# Antibody Fv edits against ribosomal protein L7Ae

The target was 50S ribosomal protein L7Ae from Spiroplasma.

Target sequence: MGLDLDKILGSLGIISSTGKLIYGSKLFDQIKSQKVKIIFTTSDMGKSQLKKINDKANFYNVKIINNLFDSEKLSKAIGKTNIKSVGVSDENFVKLLLNKIE

Starting Fv, numbered sequentially along each chain: VH: EVQLVESGGGLIQPGGSLRLSCAASGLTLSKSLMSWVRQAPGKGLEWVSVLRPNGSTNYAGSVKGRFTISRDNSKNTLYLQMNSLRAEDTAVYYCARTGEDGDNIVWGQGTTVTVSS VL: DIQMTQSPSSLSASVGDRVTITCRASQSISFFLNWYQQKPGKAPKLLIYAADTLQSGVPSRFSGSGSGTDFTLTISSLQPEDFATYYCQQNYDKSLWTFGPGTKVDIK

Backbone model:
């Protein structure tokens, strides 16, 4: 796998600093309203929640990237604590992330 | 009672076209994740296509460009338009519904498509 | 594409036997694996989802295990109504779900 995790985490940190990173209670609501274009989950996300977010991603056709990093690395990169999933809706930021993943 | 009933199968020559229908009762198709799954004689199951409530679709590589999934919400009916049919498309075609939580999977009884000279 | 294999392709067993069927994915699919049962002339029936969670109404003699690439369906005490073909199916790739080739279970 040729993924650069530090660059992906850095990009998520930038997105967070602009206020455009989606997480917490808003994430599922925005998936349902079809505003979220890509989701990242952490390797330590519990099975029940991981299944739930992946089923929602399939149902609403949202790209989801699982298990790239743990909650500690993600949370540190975005300046938060105990974050296990995030979404991005901004088209320019999504393109930035896709270039680093694909 | 939730039911899915497929129809439109038949015998067709290679290169021909068919449109399969899946009539739903007891559920609303426009609020469901709908799929076509096929099974060649004596073979296993193959996922063919999915249509989501928001209209987005996916297709198996073997049918992409030849098959089109769609629905008519006023008739609560799912369709599979099959063009440029090949012998390897011979199968029983099932429609299936999956709920928002990946549950409530309902299958139809299938309709048979035979592609033969 | 994520390719699924199953072993064995078929087996014969007696009522009361413990039956084990394995499924392997060509890449890690975490726990995103389902098991289906299909009887002749019938649509498939979901038995197990998320690798190990029993679908409502399915007898407790069925169980699933595994994660990553290797998964197992177990029937602890085979019953006459368990004659069927069993398929694993990955739903990790949201754009293309794939099934294993199936395992036929016959009575000896």
């Amino acid at each position: 796998m040729g993924l650069d995790l530090d660059k992906i985490l850095g990009s998520l940190g930038i997105i967070s600093s602009t206020g455009k990173l989606i997480y917490g209670s808003k994430l599922f609501d925005q998936i349902k309203s079809q505003k979220v274009k890509i989701i990242f989950t952490t390797s330590d996300m519990g099975k029940s929640q991981l299944k739930k977010i992946n089923d929602k991603a399939n149902f609403y056709n949202v790209k989801i990237i699982n298990n790239l990093f743990d909650s500690e690395k993600l949370s540190k990169a975005i300046g938060k604590t105990n974050i296990k999933s995030v979404g991005v809706s901004d088209e320019n930021f999504v393109k930035l992330l896709l270039n680093k993943i694909e | 009672e939730v039911q899915l009933v497929e129809s439109g199968g038949g015998l067709i020559q290679p290169g021909g076209s068919l449109r399969l229908s899946c009539a739903a009762s007891g559920l609303t198709l426009s609020k469901s994740l709908m799929s076509w799954v096929r099974q060649a004689p004596g073979k296993g199951l193959e996922w063919v296509s999915v249509l989501r409530p928001n209209g987005s679709t996916n297709y198996a590589g073997s049918v992409k460009g030849r098959f089109t999934i769609s629905r008519d919400n006023s008739k609560n009916t799912l369709y599979l338009q099959m063009n440029s049919l090949r012998a390897e498309d011979t199968a029983v075609y099932y429609c299936a519904r999956t709920g928002e939580d990946g549950d409530n999977i309902v299958w139809g009884q299938g309709t048979t498509v035979t592609v033969s000279s | 594409d994520i390719q699924m294999t199953q072993s064995p392709s078929s087996l014969s067993a007696s009522v009361g036997d413990r039956v084990t069927i394995t499924c392997r994915a060509s890449q890690s699919i975490s726990f995103f694996l389902n098991w289906y049962q299909q009887k002749p002339g019938k649509a498939p029936k979901l038995l197990i989802y998320a690798a190990d969670t029993l679908q409502s109404g399915v007898p407790s003699r069925f169980s699933g295990s595994g994660s990553g690439t290797d998964f197992t369906l177990t029937i602890s005490s085979l019953q006459p109504e368990d004659f069927a073909t069993y398929y694993c199916q990955q739903n990790y790739d949201k754009s293309l779900w794939t099934f294993g080739p199936g395992t036929k279970v016959d009575i000896k």

Nothing here was measured experimentally, and all structures and binding effects were computational predictions.

## 1. Heavy-chain p.Asp101Tyr

Asp101, in CDR-H3, formed a salt bridge with target Lys56 and a backbone hydrogen bond to target Lys51. Set against the template (the best design so far, here the starting Fv), p.Asp101Tyr was a weaker predicted binder.

Tyrosine kept the backbone bond but lost the salt bridge, and heavy-chain Glu100 stopped resting against target Tyr60. A neutral ring was probably a poor exchange for an acid among these lysines.

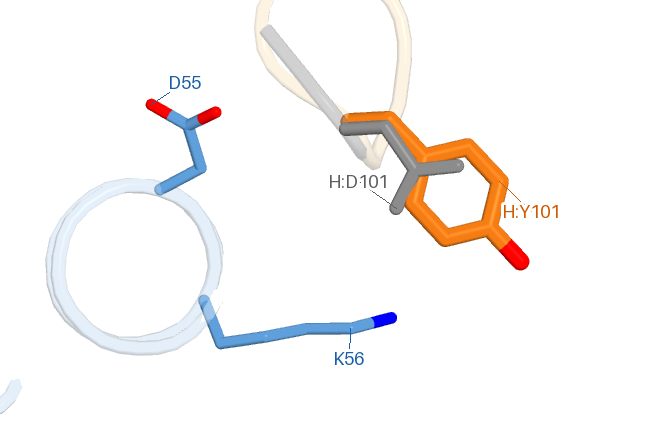
Heavy-chain p.Asp101Tyr beside target Asp55 and Lys56, with the old side chain gray, the new one orange and target residues blue. Dashes in these pictures mark polar contacts in a single prediction; the discussion ignores those that don't recur across predictions.

## 2. Heavy-chain p.Pro53Phe and p.Glu100Val

Pro53, in CDR-H2, lay against target Phe59. Glu100, in CDR-H3, formed salt bridges with target Lys32 and Lys56, contacted Phe59 and hydrogen-bonded to Tyr60. In this candidate, predicted recognition of the target was far poorer than in the template.

The complex could not be placed reliably, so there were no new contacts to interpret. Valine could not supply the glutamate's polar bonds, and phenylalanine might have strained the loop, but the two effects could not be separated.

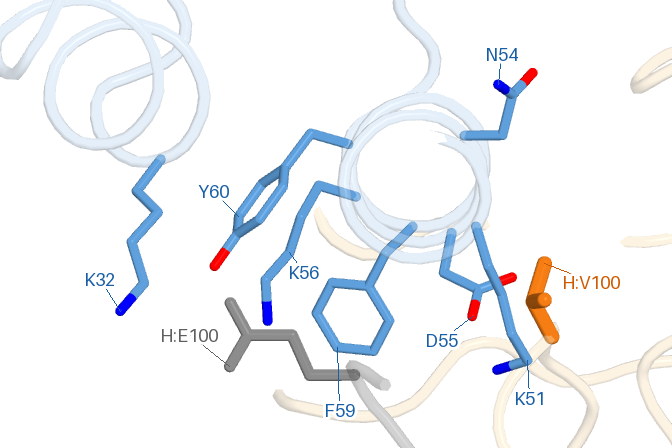
Heavy-chain p.Glu100Val laid onto the template's pose, near target Lys32, Lys56, Phe59 and Tyr60.

## 3. Heavy-chain p.Leu33Ile and light-chain p.Phe31Ala

Leu33, in CDR-H1, contacted target Asn58 and Phe59, while Phe31, in CDR-L1, covered target Lys47, Leu50 and Lys51. Predicted binding with these edits worsened.

Ile33 kept the leucine's partners, but Ala31 had no lasting contact. Light-chain Tyr92 reached target Asn66, and heavy-chain Glu100 lost target Tyr60. Removing the ring seemed the likelier cause, though neither edit was tested alone.

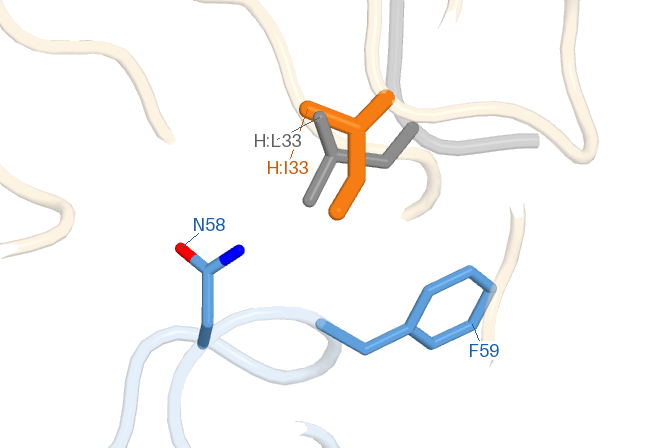
Heavy-chain p.Leu33Ile with target Asn58 and Phe59.

## 4. Heavy-chain p.Ser56Gly

Ser56, in CDR-H2, sat against target Asn61 and hydrogen-bonded to it. When p.Ser56Gly was set against the template, its computed binding was about the same.

Glycine only grazed target Asn61. The serine's bond apparently contributed little, perhaps because water could replace it on this target loop. The template kept serine.

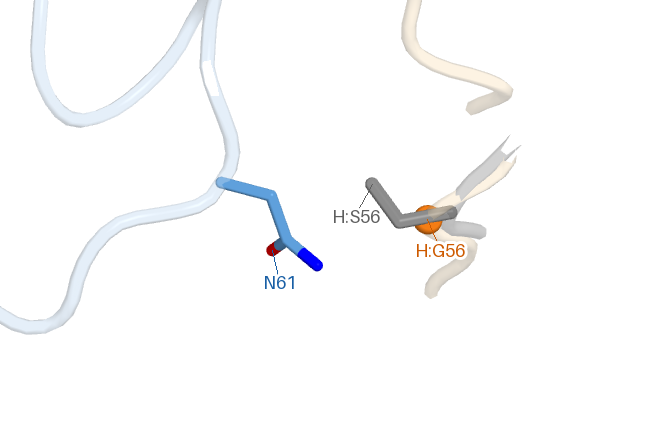
Heavy-chain p.Ser56Gly with target Asn61.

## 5. Light-chain p.Gln55Glu and p.Lys94Ile

Gln55, in CDR-L2, had no persistent target contact, and Lys94, in CDR-L3, leaned on target Asn58. For this pair, the model expected binding to rise, and both edits entered the template.

Glu55 also stayed off the target, while Ile94 contacted target Ala57, Asn58 and Val62. Isoleucine plausibly suited that partly nonpolar patch. Both edits also made the Fv more negative opposite a lysine-rich surface, so neither could take sole credit.

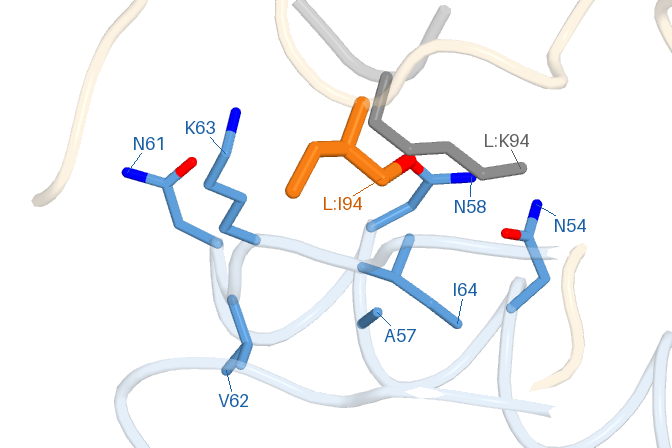
Light-chain p.Lys94Ile among target residues including Ala57, Asn58 and Val62.

## 6. Light-chain p.Phe32Asp

Phe32, in CDR-L1, nestled against Leu50, Lys51 and Asn54 of a target helix. Carrying p.Phe32Asp, the modelled complex appeared far less stable than the template.

No dependable pose emerged. Despite the nearby lysine, this spot probably needed a nonpolar surface, and burying a short, charged side chain there would have been costly.

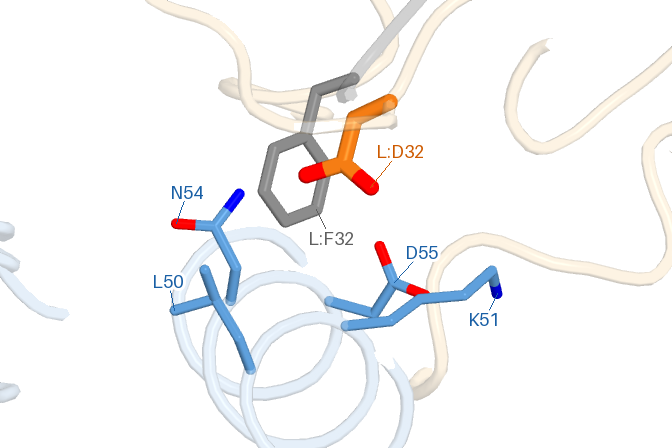
Light-chain p.Phe32Asp laid onto the template's pose, with target Leu50, Lys51, Asn54 and Asp55.

## 7. Light-chain p.Ser30Ile

Ser30, in CDR-L1, only brushed target Leu50. Set against the template, p.Ser30Ile was a stronger predicted binder, and it was carried forward.

Isoleucine settled against target Leu50 and Asn66, although light-chain Ile94 lost target Ala57. The larger side chain likely extended the hydrophobic cover that the neighbouring phenylalanines gave the target's leucine.

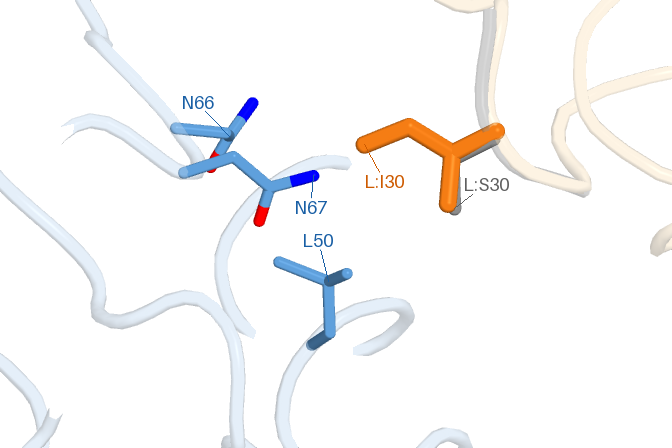
Light-chain p.Ser30Ile with target Leu50, Asn66 and Asn67.

## 8. Heavy-chain p.Ser32Tyr and p.Gly102Asn

Ser32, in CDR-H1, was at the fringe of target Phe59, and Gly102, in CDR-H3, at the fringe of target Asp55. Predicted recognition in this candidate was improved over the template, which it replaced.

Tyr32 still hardly met the target. Asn102 lay against target Asp55, with hydrogen bonds involving both backbones, and also bonded to target Asn58. Heavy-chain Asp103 gained a salt bridge with target Lys51, while heavy-chain Asp101 lost its bridge to target Lys56, and both acids came close to the like-charged target Asp55. Heavy-chain Asn54 lost its bond to the target Tyr60 backbone.

The new polar network might have outweighed those costs, but the tyrosine could also have contributed.

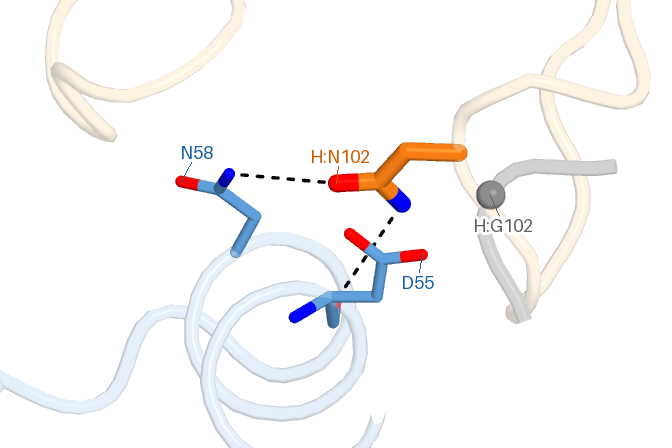
Heavy-chain p.Gly102Asn with target Asp55 and Asn58.

## 9. Light-chain p.Phe31Val

Phe31 still spanned target Lys47, Leu50 and Lys51. Predicted binding with p.Phe31Val worsened sharply.

Valine reached only target Lys47. Despite some new contacts elsewhere, light-chain Ile30 lost target Leu50, and hydrogen bonds to target Asn58 and Asn66 disappeared. Hydrophobicity alone seemed insufficient: the broad ring probably covered the leucine and the lysines' carbon chains while supporting its own neighbours.

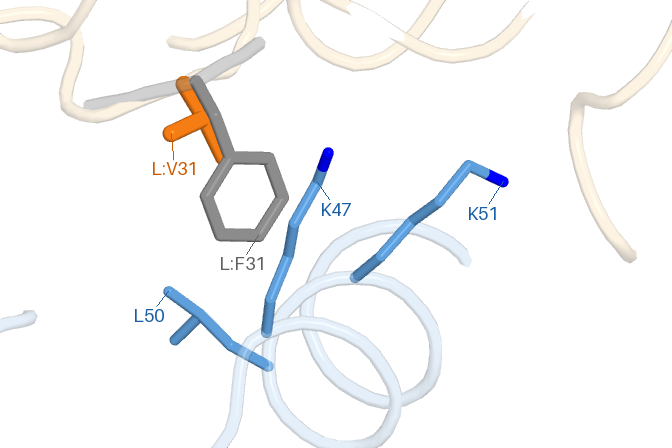
Light-chain p.Phe31Val with target Lys47, Leu50 and Lys51.

## 10. Heavy-chain p.Tyr32Ile

Tyr32 had only marginal contact with target Phe59. When p.Tyr32Ile was compared with the template, its computed binding was inferior.

Isoleucine's contact was just as marginal, and hydrogen bonds around CDR-H3 rearranged, with both gains and losses. The contacts did not explain the drop, though an indirect effect on loop shape was possible.

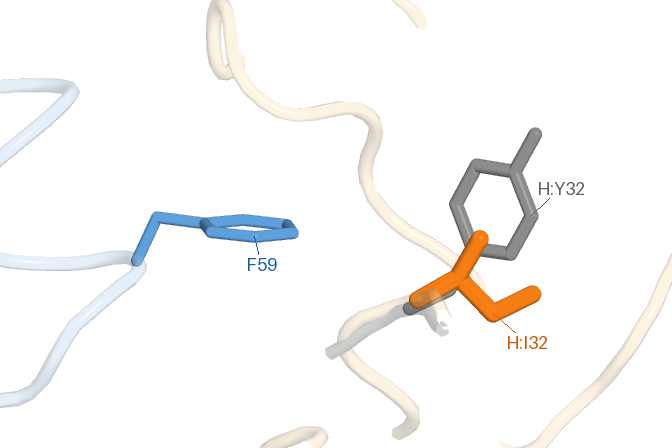
Heavy-chain p.Tyr32Ile with target Phe59.

## 11. Heavy-chain p.Asn102Tyr and light-chain p.Phe31Leu

Asn102 hydrogen-bonded to target Asp55 and Asn58, and Phe31 covered target Lys47, Leu50 and Lys51. For these edits, the model expected binding to fall steeply.

Tyr102 retained only a backbone bond to target Asp55, and Leu31 missed target Lys51. As with valine at 31, light-chain Ile30 slipped off target Leu50, and light-chain Tyr92 lost its bond to target Asn66. Either edit could have been responsible, since each gave up contacts.

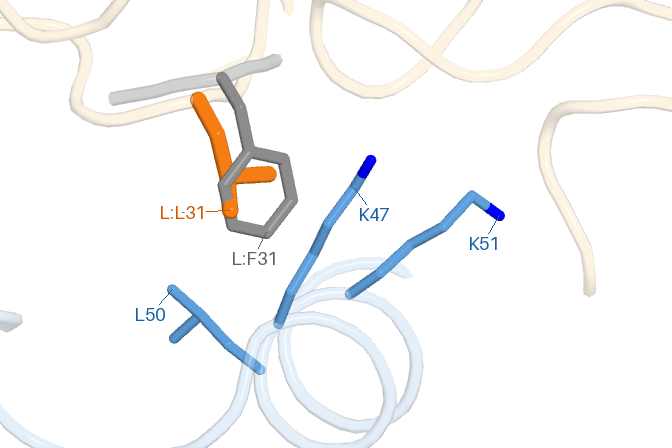
Light-chain p.Phe31Leu with target Lys47, Leu50 and Lys51.

## 12. Light-chain p.Phe32Tyr

Phe32 rested against target Leu50, Lys51 and Asn54. Carrying p.Phe32Tyr, which added just a hydroxyl, the modelled complex appeared much less stable than the template.

Tyrosine gained hydrogen bonds to target Asp55 and the Lys51 backbone, and heavy-chain Asp101 regained its bridge to target Lys56. However, light-chain residues 30 and 32 both lost target Leu50, and heavy-chain Asn102 lost its bond to target Asn58. As with aspartate here, a polar group probably disrupted nonpolar packing that mattered more than the added bonds.

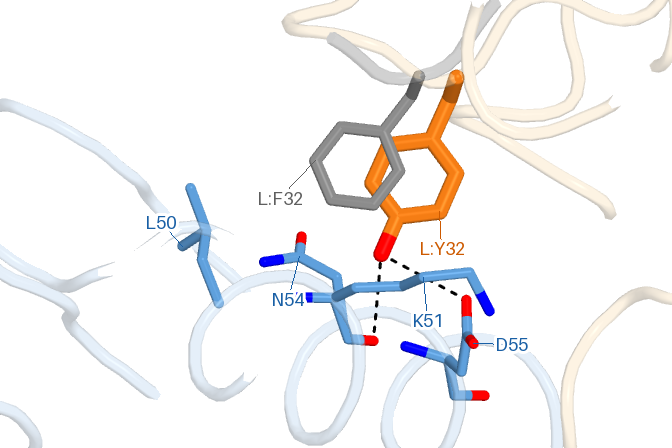
Light-chain p.Phe32Tyr with target Leu50, Lys51, Asn54 and Asp55.

## 13. Heavy-chain p.Arg52Leu and p.Asp103Leu

Arg52, in CDR-H2, bonded to the backbone of target Asn58 and contacted target Asn61. Asp103, in CDR-H3, paired with target Lys51 and sat near target Asp55. Set against the template, this candidate was a much weaker predicted binder.

The pose shifted, with Leu52 meeting target Phe59 and Leu103 meeting target Lys51. Heavy-chain Leu33 and Pro53 both came off target Phe59. The lost polar bonds had plausibly helped orient the Fv, though each edit's share was unknown.

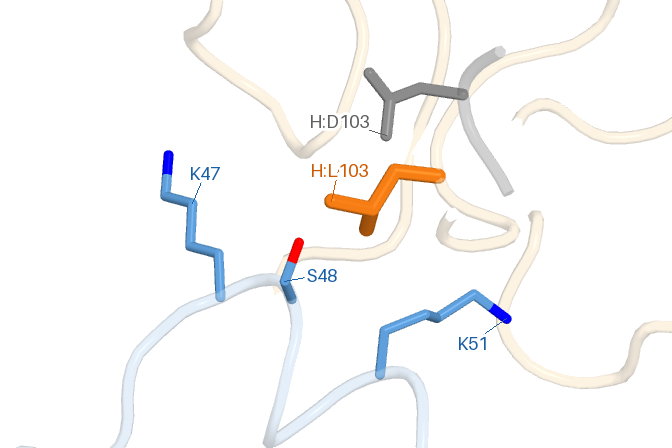
Heavy-chain p.Asp103Leu, with the old binder laid onto the new pose, near target Lys47, Ser48 and Lys51.

## 14. Heavy-chain p.Glu100Arg

Glu100 formed a salt bridge with target Lys56, contacted target Phe59 and hydrogen-bonded to target Tyr60. With p.Glu100Arg, predicted recognition was poorer than in the template.

Arginine kept only the contact with target Phe59, and light-chain Trp97 lost target Asn58. Like valine earlier, arginine lacked the carboxylate that apparently suited this site, and it also brought positive charge near a target lysine.

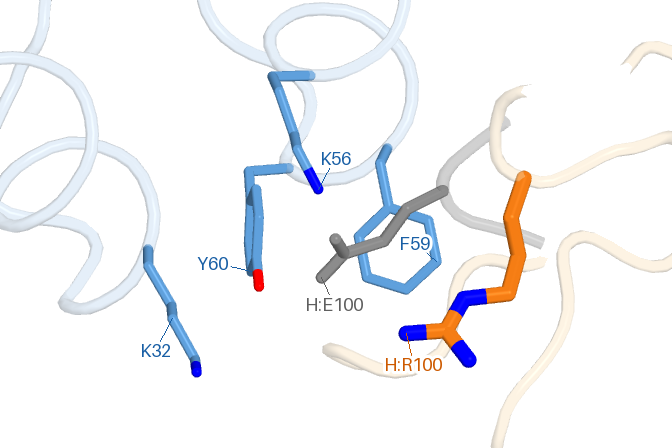
Heavy-chain p.Glu100Arg with target Lys32, Lys56, Phe59 and Tyr60.

## 15. Light-chain p.Asp52Tyr

Asp52, in CDR-L2, formed a salt bridge with target Lys47. Predicted binding with p.Asp52Tyr worsened greatly.

Tyrosine scarcely reached that lysine. Farther away, heavy-chain Asp103 lost its bridge to target Lys51, and heavy-chain Asn102 loosened from target Asp55. The original charge pair likely helped hold the whole helix in position against the Fv.

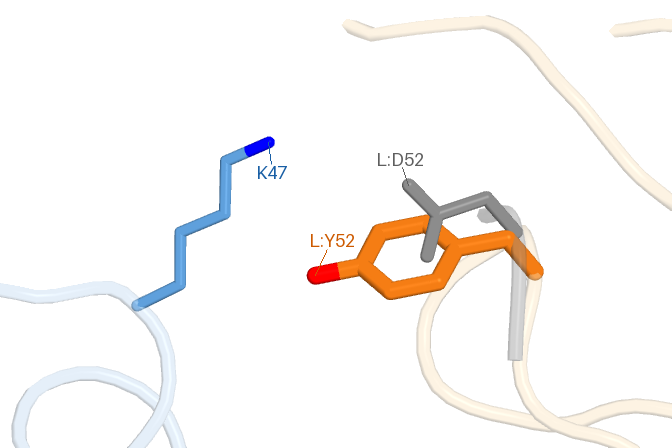
Light-chain p.Asp52Tyr with target Lys47.

## 16. Heavy-chain p.Pro53Tyr and p.Gly99Pro

Pro53 lay against target Phe59, which Gly99, in CDR-H3, only skimmed. Compared with the template, this candidate's computed binding was far inferior.

Tyr53 contacted target Phe59 and Tyr60 and bonded to target Gln34, while Pro99 stayed peripheral. Heavy-chain Asn102 lost hydrogen bonds to target Asp55 and Asn58. Removing one proline and inserting another could have distorted either loop, so the cause remained unresolved.

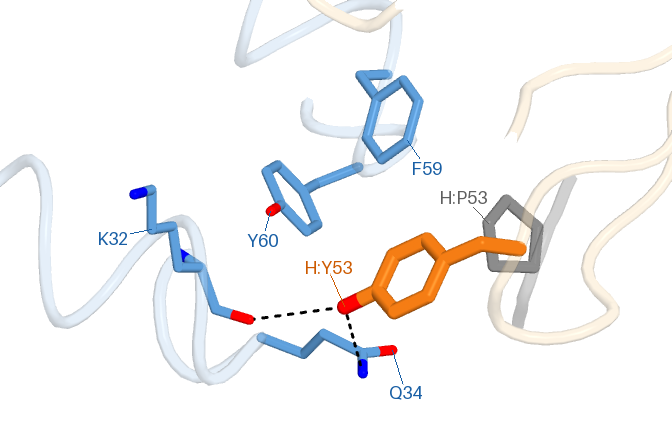
Heavy-chain p.Pro53Tyr with target Lys32, Gln34, Phe59 and Tyr60.

## The best design and what the target favored

Candidate 8 was the overall best, with a confidently modelled interface and far better predicted binding than the starting Fv. It carried heavy-chain p.Ser32Tyr and p.Gly102Asn with light-chain p.Ser30Ile, p.Gln55Glu and p.Lys94Ile.

Final sequence: VH: EVQLVESGGGLIQPGGSLRLSCAASGLTLSKYLMSWVRQAPGKGLEWVSVLRPNGSTNYAGSVKGRFTISRDNSKNTLYLQMNSLRAEDTAVYYCARTGEDNDNIVWGQGTTVTVSS VL: DIQMTQSPSSLSASVGDRVTITCRASQSIIFFLNWYQQKPGKAPKLLIYAADTLESGVPSRFSGSGSGTDFTLTISSLQPEDFATYYCQQNYDISLWTFGPGTKVDIK

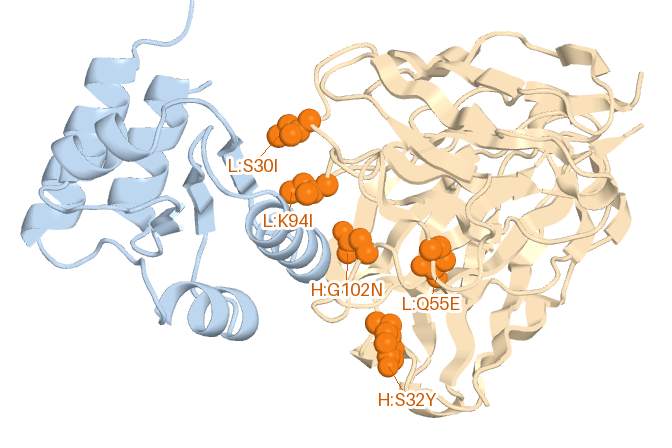
The whole final complex, with the target pale blue, the binder pale orange and the side chains that differ from the start as orange spheres.

The predictions favored nonpolar cover around target Leu50, supplied by light-chain Ile30, Phe31 and Phe32. They also favored acids facing the target's lysines, most clearly light-chain Asp52 at Lys47 and heavy-chain Glu100 at Lys56. Heavy-chain Asp101 fared better than tyrosine, and heavy-chain Tyr32 better than isoleucine.

Support from paired edits was less certain. It pointed to a compact amide at heavy-chain 102 beside target Asp55 and Asn58, a hydrophobic residue at light-chain 94, and keeping heavy-chain Arg52, Pro53 and Asp103. Heavy-chain 56 tolerated glycine.

The changes to avoid, according to the predictions, were shrinking the ring at light-chain 31, adding polarity at light-chain 32, and replacing the lysine-facing acids with neutral or positive side chains. New hydrogen bonds were not enough when the packing around target Leu50 was lost.